Side-chain changes in a minibinder against the S23 ribosomal protein

The target was the S23 ribosomal protein from Verrucomicrobiota, or possibly one domain of it: MATPQTFEDTEAWKAARVLTQKVYTLCRREPLARDFGLCDQLRRAAVSVMNNLAEGWESIHLAEKKQAYNYARRSCGEVRSMTYVMLDNHFITAPEQLEFLTHCKFTGKLITGLIHSVDRR

The starting design was a minibinder of 71 residues: DDEDEDEDDERQRIIQAMMEAAYRLGQRLNEELVGLIPPDDPPEVQAAQIRRIQQALDALDAFMDVALALQ

A model of the two together, with the target as the first chain:
Amino acid sequence: MATPQTFEDTEAWKAARVLTQKVYTLCRREPLARDFGLCDQLRRAAVSVMNNLAEGWESIHLAEKKQAYNYARRSCGEVRSMTYVMLDNHFITAPEQLEFLTHCKFTGKLITGLIHSVDRR
Amino acid sequence: DDEDEDEDDERQRIIQAMMEAAYRLGQRLNEELVGLIPPDDPPEVQAAQIRRIQQALDALDAFMDVALALQ
């Protein structure tokens, strides 16, 4: 495995990109698409994961890198929380919720790995 | 010395590989999950299959926790 040279090469960012695509696809589906408030929060949270990972990668100071990565992890947690809102309101099925939830958990742990890499520095 | 740094780097590479393998296997299980649970199956059959897949995903989640702790 080659050492990442850009944020696009990190597994965390790739997982966040997949997460974002899942959110956008789901938000086009009825009846969820008509819940404009929830979809807005879902899309903002998912994009925020990607953006904060990129910001952390591009930051040169370790404290700023860690803070940005932590914000990414928190945004990932927001998407994870909203999977329960979607399940409880019948926007997604139980298998779909499990898929989304698991992807959020794994993405969050990949981000935690980046945070730990900063702490080792 | 350089050998100590090389050993630490190799250990971190192994741990990173553990994290990535768990993530990729979890993605594979997730991709199969929606397709493996036919909507026409009885609800109790669907629930049983979901529980089995969830147990596998929980094991991968715990494995990632171990990898993070080793880091």
């Amino acid at each position: 495995m080659a050492t990442p040279q850009t944020f696009e090469d990190t597994e965390a960012w790739k997982a966040a990109r997949v997460l974002t695509q899942k959110v956008y696809t789901l938000c086009r589906r009825e009846p969820l698409a008509r819940d404009f408030g929830l979809c807005d929060q879902l899309r903002r949270a998912a994009v925020s994961v990607m953006n904060n990972l990129a910001e952390g990668w591009e930051s040169i100071h370790l404290a700023e890198k860690k803070q940005a990565y932590n914000y990414a992890r928190r945004s990932c947690g927001e998407v994870r929380s909203m999977t329960y809102v979607m399940l409880d309101n019948h926007f997604i099925t139980a298998p779909e919720q499990l898929e989304f939830l698991t992807h959020c958990k794994f993405t969050g742990k990949l981000i935690t790995g980046l945070i730990h890499s900063v702490d080792r520095r | 010395d350089d050998e100590d740094e090389d050993e630490d780097d190799e250990r971190q590479r192994i741990i990173q590989a553990m994290m990535e393998a768990a993530y990729r296997l979890g993605q594979r299980l997730n991709e199969e999950l929606v397709g493996l649970i036919p909507p026409d199956d009885p609800p109790e059959v669907q629930a049983a299959q979901i529980r089995r897949i969830q147990q596998a995903l929980d094991a991968l989640d715990a494995f990632m926790d171990v990898a993070l702790a080793l880091q």

Two binder helices lay across a helical face of the target running from Pro95 through Leu98, Phe106, Lys109 and Leu110 to Arg120, with Glu11 and Ala15 alongside. All structures and binding outcomes described here were predicted, and none was measured. Each round altered the parent, meaning the best design up to that point.

The first round combined E3P and L33F in the binder's first helix, where neither Glu3 nor Leu33 made lasting contact with the target. The changes left predicted binding about the same, and the parent was retained. Neither new residue engaged the target, which probably explains the indifference.

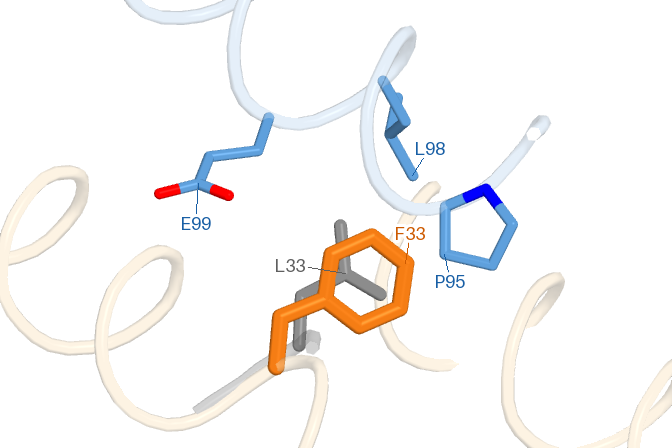
L33F near target Pro95, Leu98 and Glu99, with the old side chain gray, the new one orange and target residues blue. Only one of the repeated predictions is pictured each time, with dashes for its possible hydrogen bonds; the text counts only contacts that most of the models share.

The second round made M19R and N30L. Met19 had rested on target Lys109 and Leu110, while Asn30 hydrogen-bonded to the backbone of target Glu99. This variant was predicted to be a far weaker binder than the parent. No reliable complex emerged, although a charge beside the nonpolar target Leu110 was a plausible liability.

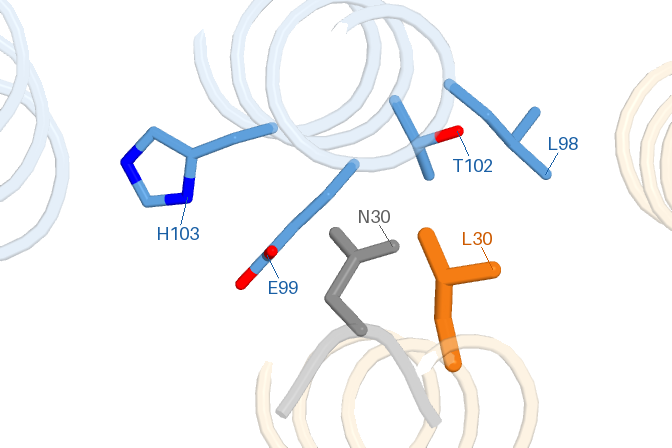
N30L beside target Leu98, Glu99, Thr102 and His103.

Next came Y23L and L60D. Tyr23 had covered target Ala15, His103, Phe106 and Leu110, and Leu60 had grazed that same phenylalanine. The pair made the design bind much worse in prediction, with no dependable placement on the target. Losing a broad aromatic surface and bringing a carboxylate near a hydrophobic patch could each have contributed.

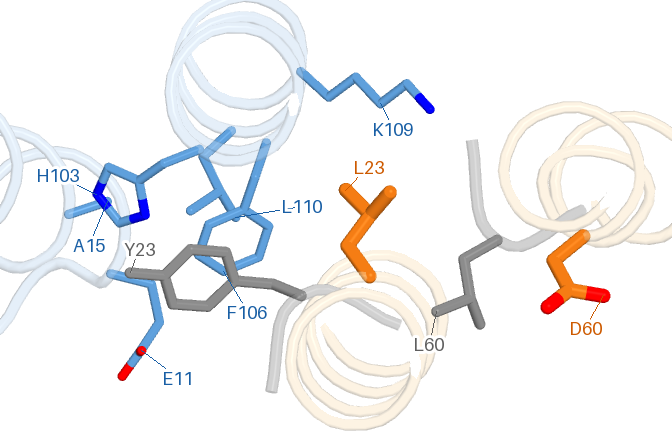
Y23L and L60D around target Ala15, His103, Phe106 and Leu110.

L57F and L60K altered the second helix, where Leu57 lay against target Leu98 and Thr102, and Leu60 just reached target Phe106. The variant was dropped, its predicted binding being far poorer. Its position was too uncertain to interpret, but the ring may have been too bulky or the lysine too costly to bury.

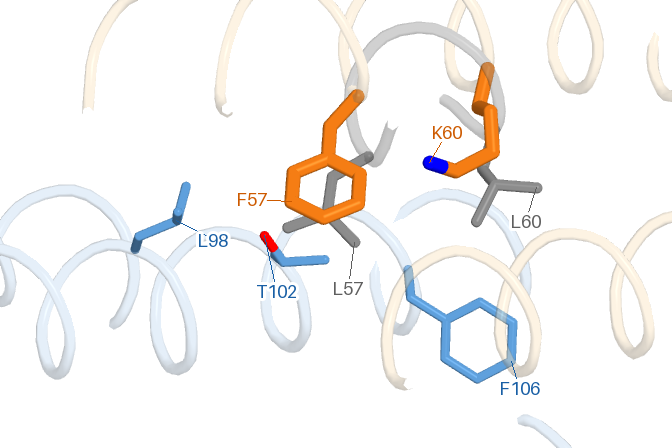
L57F and L60K facing target Leu98, Thr102 and Phe106.

The fifth round paired L57E with D65I, replacing the leucine on target Leu98 and Thr102 and an aspartate salt-bridged to target Lys109. Modelled with the target, this appeared a much weaker binder and found no convincing pose. Either the new charge beside a leucine or the lost ion pair might have been responsible.

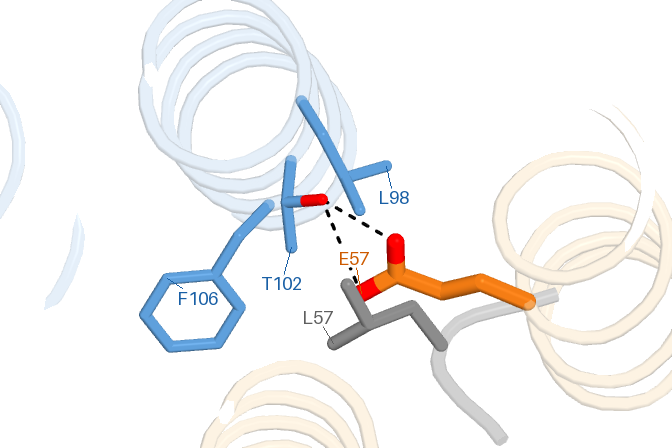
L57E opposite target Leu98, Thr102 and Phe106.

G26I and D65Q followed, changing a glycine at the edge of target Phe106 and, again, the aspartate paired with target Lys109. They rendered the binder far less potent in prediction. Ile26 met the phenylalanine and Gln65 hydrogen-bonded to the lysine, but binder Met19 and Met64 lost their hold on target Lys109 and Leu110, respectively. The branched isoleucine may have wedged the surfaces apart, though the missing salt bridge could also have mattered.

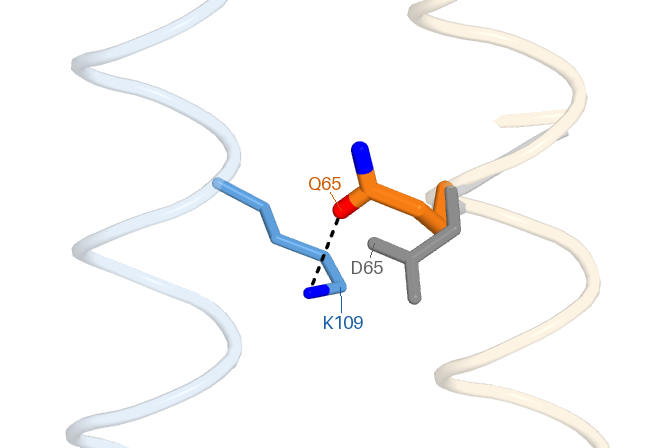
D65Q beside target Lys109.

The seventh round made Q27L and L57N. Gln27 had brushed target Val18 and His103, while Leu57 sat on target Leu98 and Thr102. The variant was about equal to the parent in predicted binding and was not adopted. Asn57 gave up target Leu98 but hydrogen-bonded to the threonine, suggesting that a neutral polar group could compensate for lost packing. Leu27 only skimmed target His103.

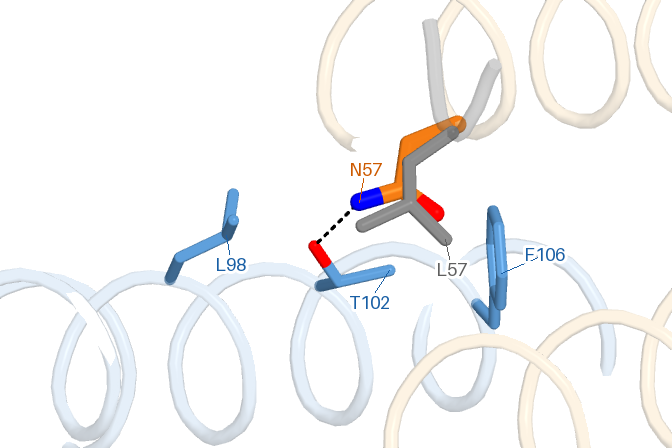
L57N with target Leu98, Thr102 and Phe106.

E20K replaced a glutamate close to the like-charged target Glu11, and I50V shortened an isoleucine resting on target Pro95. Together they made no appreciable difference to predicted binding, so the parent stood. Lys20 formed a salt bridge with target Glu11, and Val50 touched target Pro95 and Leu98. The new ion pair may have been worth little in competition with water.

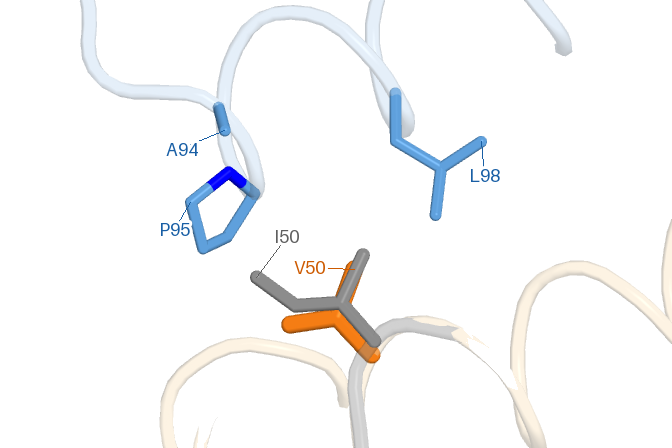
I50V near target Ala94, Pro95 and Leu98.

The ninth round combined L60D, at the margin of target Phe106, with L68S, which removed a leucine lying across target Lys109, Thr112 and His116. Predicted binding fell sharply and the variant was discarded. No trustworthy pose was obtained. Every variant with a charge at binder position 60 had now fared this way, which suggested a need for a nonpolar residue, although each carried a second change.

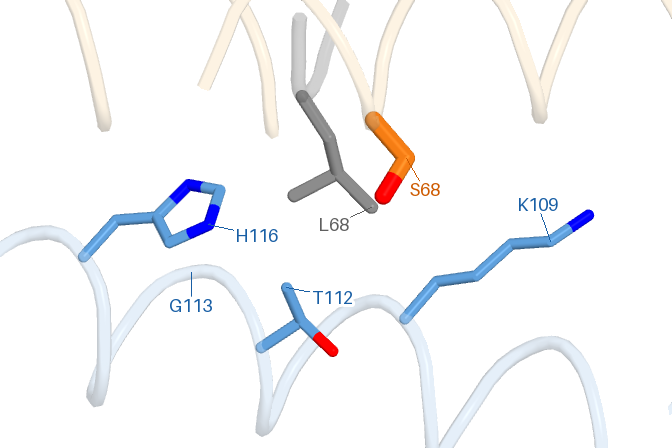
L68S among target Lys109, Thr112, Gly113 and His116.

Q27M and N30L were then tried together. Gln27 had only light contact with target Val18 and His103, and Asn30 bonded to the backbone of target Glu99. In the modelled complex this seemed a stronger binder, and it became the parent. Met27 settled on target His103 and Phe106, while Leu30 spanned target Leu98, Glu99 and Thr102. Binder Leu60 also closed onto the phenylalanine. Broader nonpolar packing was the likely benefit, though neither change could be credited alone. The result also pointed to M19R as the likelier difficulty in the second round.

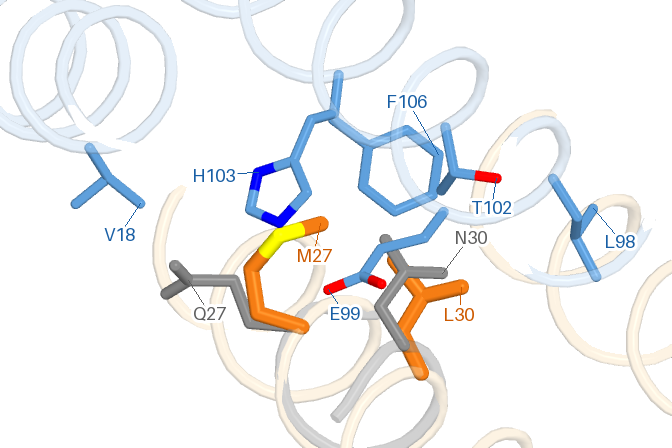
N30L and Q27M against target Leu98, Glu99, Thr102, His103 and Phe106.

The new parent received Q16R in the first helix and P38D in the connecting loop, neither at a site of steady target contact. These rendered the binder more potent in prediction, and both were carried forward. Arg16 only grazed target Thr3 and Pro4, and Asp38 had no persistent partner on the target, so the contacts did not explain the gain.

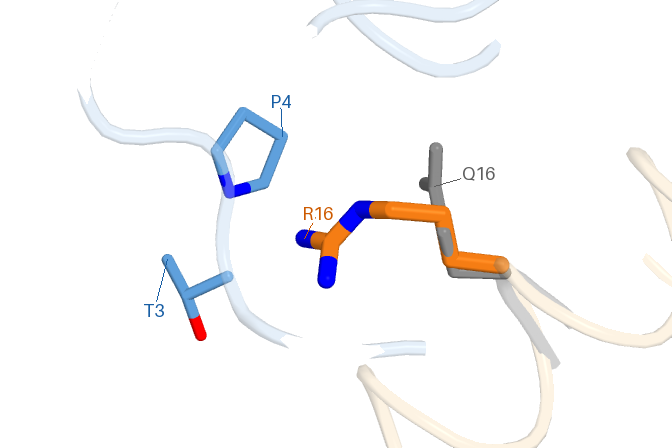
Q16R near target Thr3 and Pro4.

The twelfth round made M19R and D61S. Met19 had lain on target Lys109 and Leu110, and Asp61 had held that lysine through a salt bridge and a backbone hydrogen bond. The variant was a weaker predicted binder than the parent. Arg19 scarcely reached target Lys109 and Gly113, while Ser61 touched target Phe106 and hydrogen-bonded to the lysine. These contacts probably could not replace the methionine's packing and the aspartate's charge.

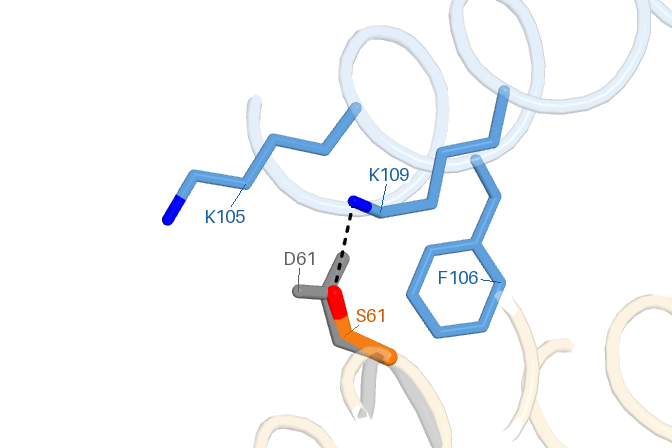
D61S beside target Lys105, Phe106 and Lys109.

R13K and L68A changed an arginine that brushed target Met1 and the leucine covering target Lys109, Thr112 and His116. They made the design bind worse in prediction. Lys13 grazed target Thr3, and Ala68 made only a backbone hydrogen bond to target His116, which lost its bond to binder Gln71. As with serine earlier, a small residue at position 68 may have left too much surface uncovered.

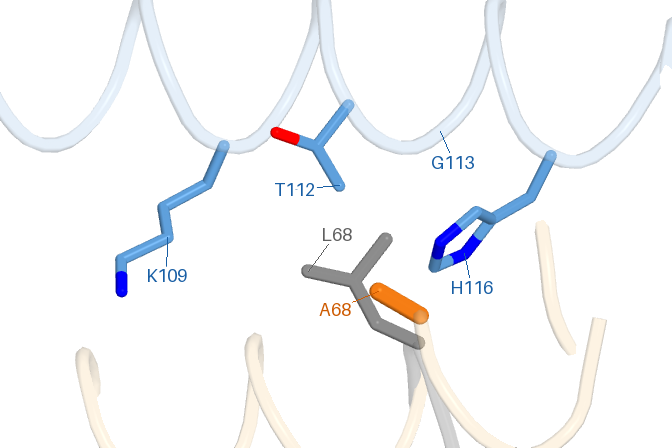
L68A among target Lys109, Thr112, Gly113 and His116.

R11M and L30F came next. Arg11 had no stable target contact, whereas Leu30 fitted against target Leu98, Glu99 and Thr102. This variant was set aside for weaker predicted binding. Phe30 no longer reached the threonine, and binder Ile37 and Leu60 came away from target Pro95 and Phe106, respectively. The ring was probably too large to let its neighbours seat properly.

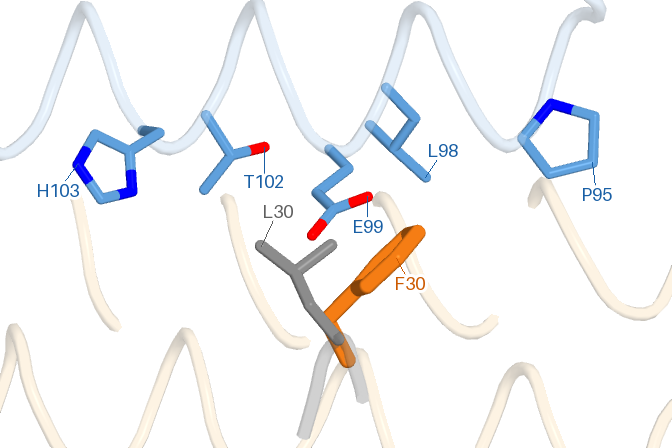
L30F near target Pro95, Leu98, Glu99 and Thr102.

The fifteenth round made Y23H and Q71Y. Tyr23 had covered target Ala15, Phe106 and Leu110, and Gln71 had hydrogen-bonded to target His116 and the backbone of target Gly113. The modelled variant seemed to bind much as the parent did and was not kept. His23 lost target Ala15 but retained the other partners, while Tyr71 spread over target Gly113, His116 and Ser117. A smaller ring may have sufficed at position 23, or a loss and a gain may have cancelled.

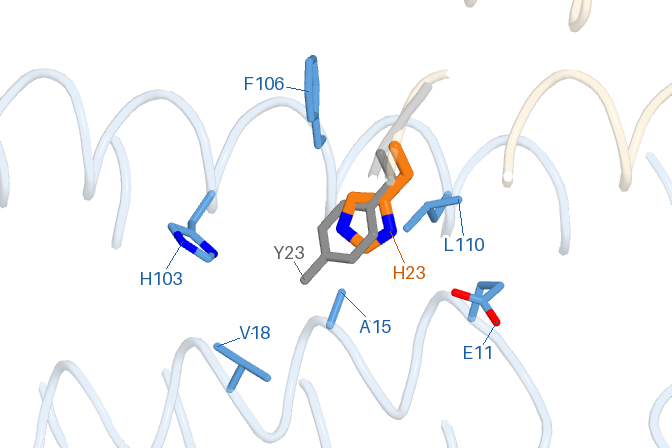
Y23H facing target Ala15, Phe106 and Leu110.

R16L and L30Y replaced the arginine skirting target Thr3 and Pro4 and the leucine on target Leu98, Glu99 and Thr102. They left the binder far less potent in prediction. Leu16 met target Gly113, and Tyr30 hydrogen-bonded to the backbone of target Pro95 but abandoned the threonine. Binder Ile37 and Leu60 lost their packing just as they had with Phe30, again suggesting that an aromatic ring fitted poorly here.

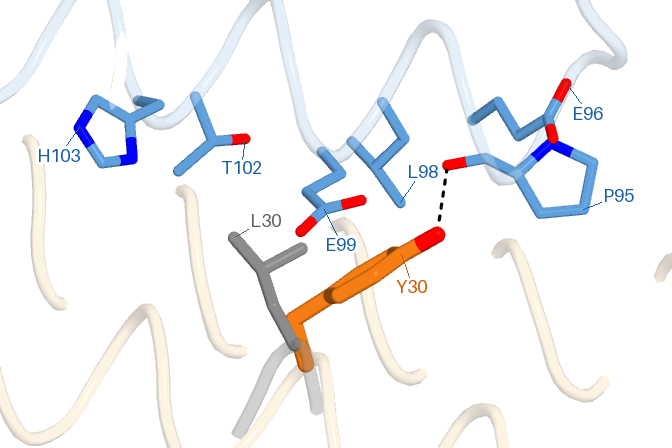
L30Y beside target Pro95, Leu98, Glu99 and Thr102.

R11A removed an arginine without a steady target partner, while D65E lengthened an acid paired with target Lys109. The variant was computed to be a weaker binder than the parent. Glu65 preserved the salt bridge, but binder Asp61 lost its backbone hydrogen bond to the same lysine. The longer acid may have disturbed that shared arrangement. However, both variants lacking Arg11 fared worse, so an indirect role for it could not be excluded.

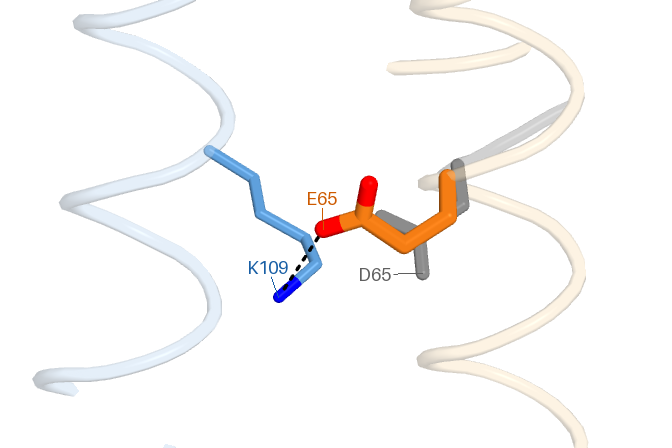
D65E next to target Lys109.

The eighteenth round made R16Q and L30A, restoring glutamine where arginine had grazed target Thr3 and Pro4 and trimming the leucine on target Leu98, Glu99 and Thr102. The changes made little difference to predicted binding, and the parent remained. Gln16 had no lasting contact and Ala30 touched only target Glu99, while binder Glu31 gained a salt bridge to target Lys22. That bridge may have compensated, but neither Arg16 nor Leu30 appeared indispensable.

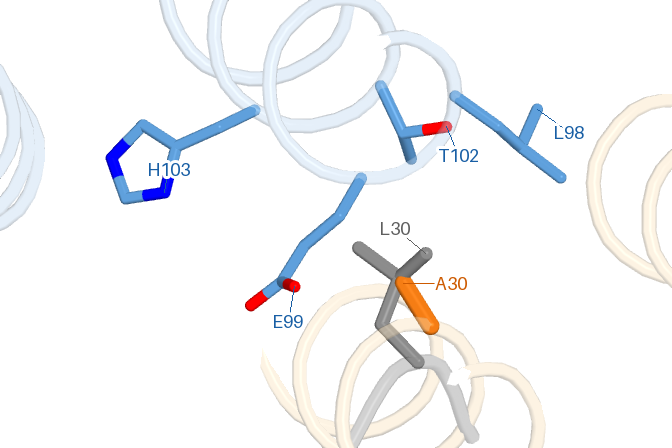
L30A with target Leu98, Glu99, Thr102 and His103.

The best design overall came from the eleventh round, carried Q16R, Q27M, N30L and P38D, and was predicted to bind better than the start: DDEDEDEDDERQRIIRAMMEAAYRLGMRLLEELVGLIDPDDPPEVQAAQIRRIQQALDALDAFMDVALALQ

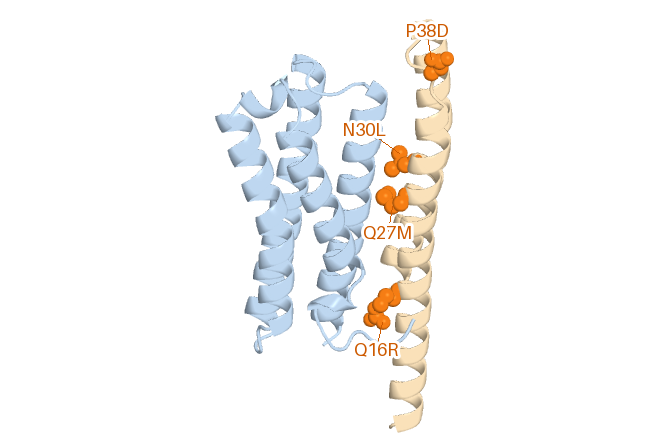
The whole final complex, with the target pale blue, the binder pale orange and the side chains that differ from the start as orange spheres.

Taken together, the predictions favored a nonpolar surface over target Phe106 and Leu110, supplied by binder Met19, Tyr23, Met27, Leu60 and Met64. Variants fared poorly with a charge at binder position 19 or 60, or with isoleucine in place of Gly26, and position 23 seemed to want a ring. Toward target Leu98 and Thr102, binder position 30 accepted leucine or alanine and position 57 leucine or asparagine. Aromatic residues at either position, or glutamate at 57, accompanied losses.

Farther along the site, the predictions favored the short acids Asp61 and Asp65 around target Lys109, and a leucine-sized side chain at binder position 68 against target Thr112 and His116. Because changes were always made in pairs, these preferences remain inferences. They point to a binder that covers the hydrophobic patch without crowding it, keeps charges out of that patch, and preserves the acidic partners of the target lysine.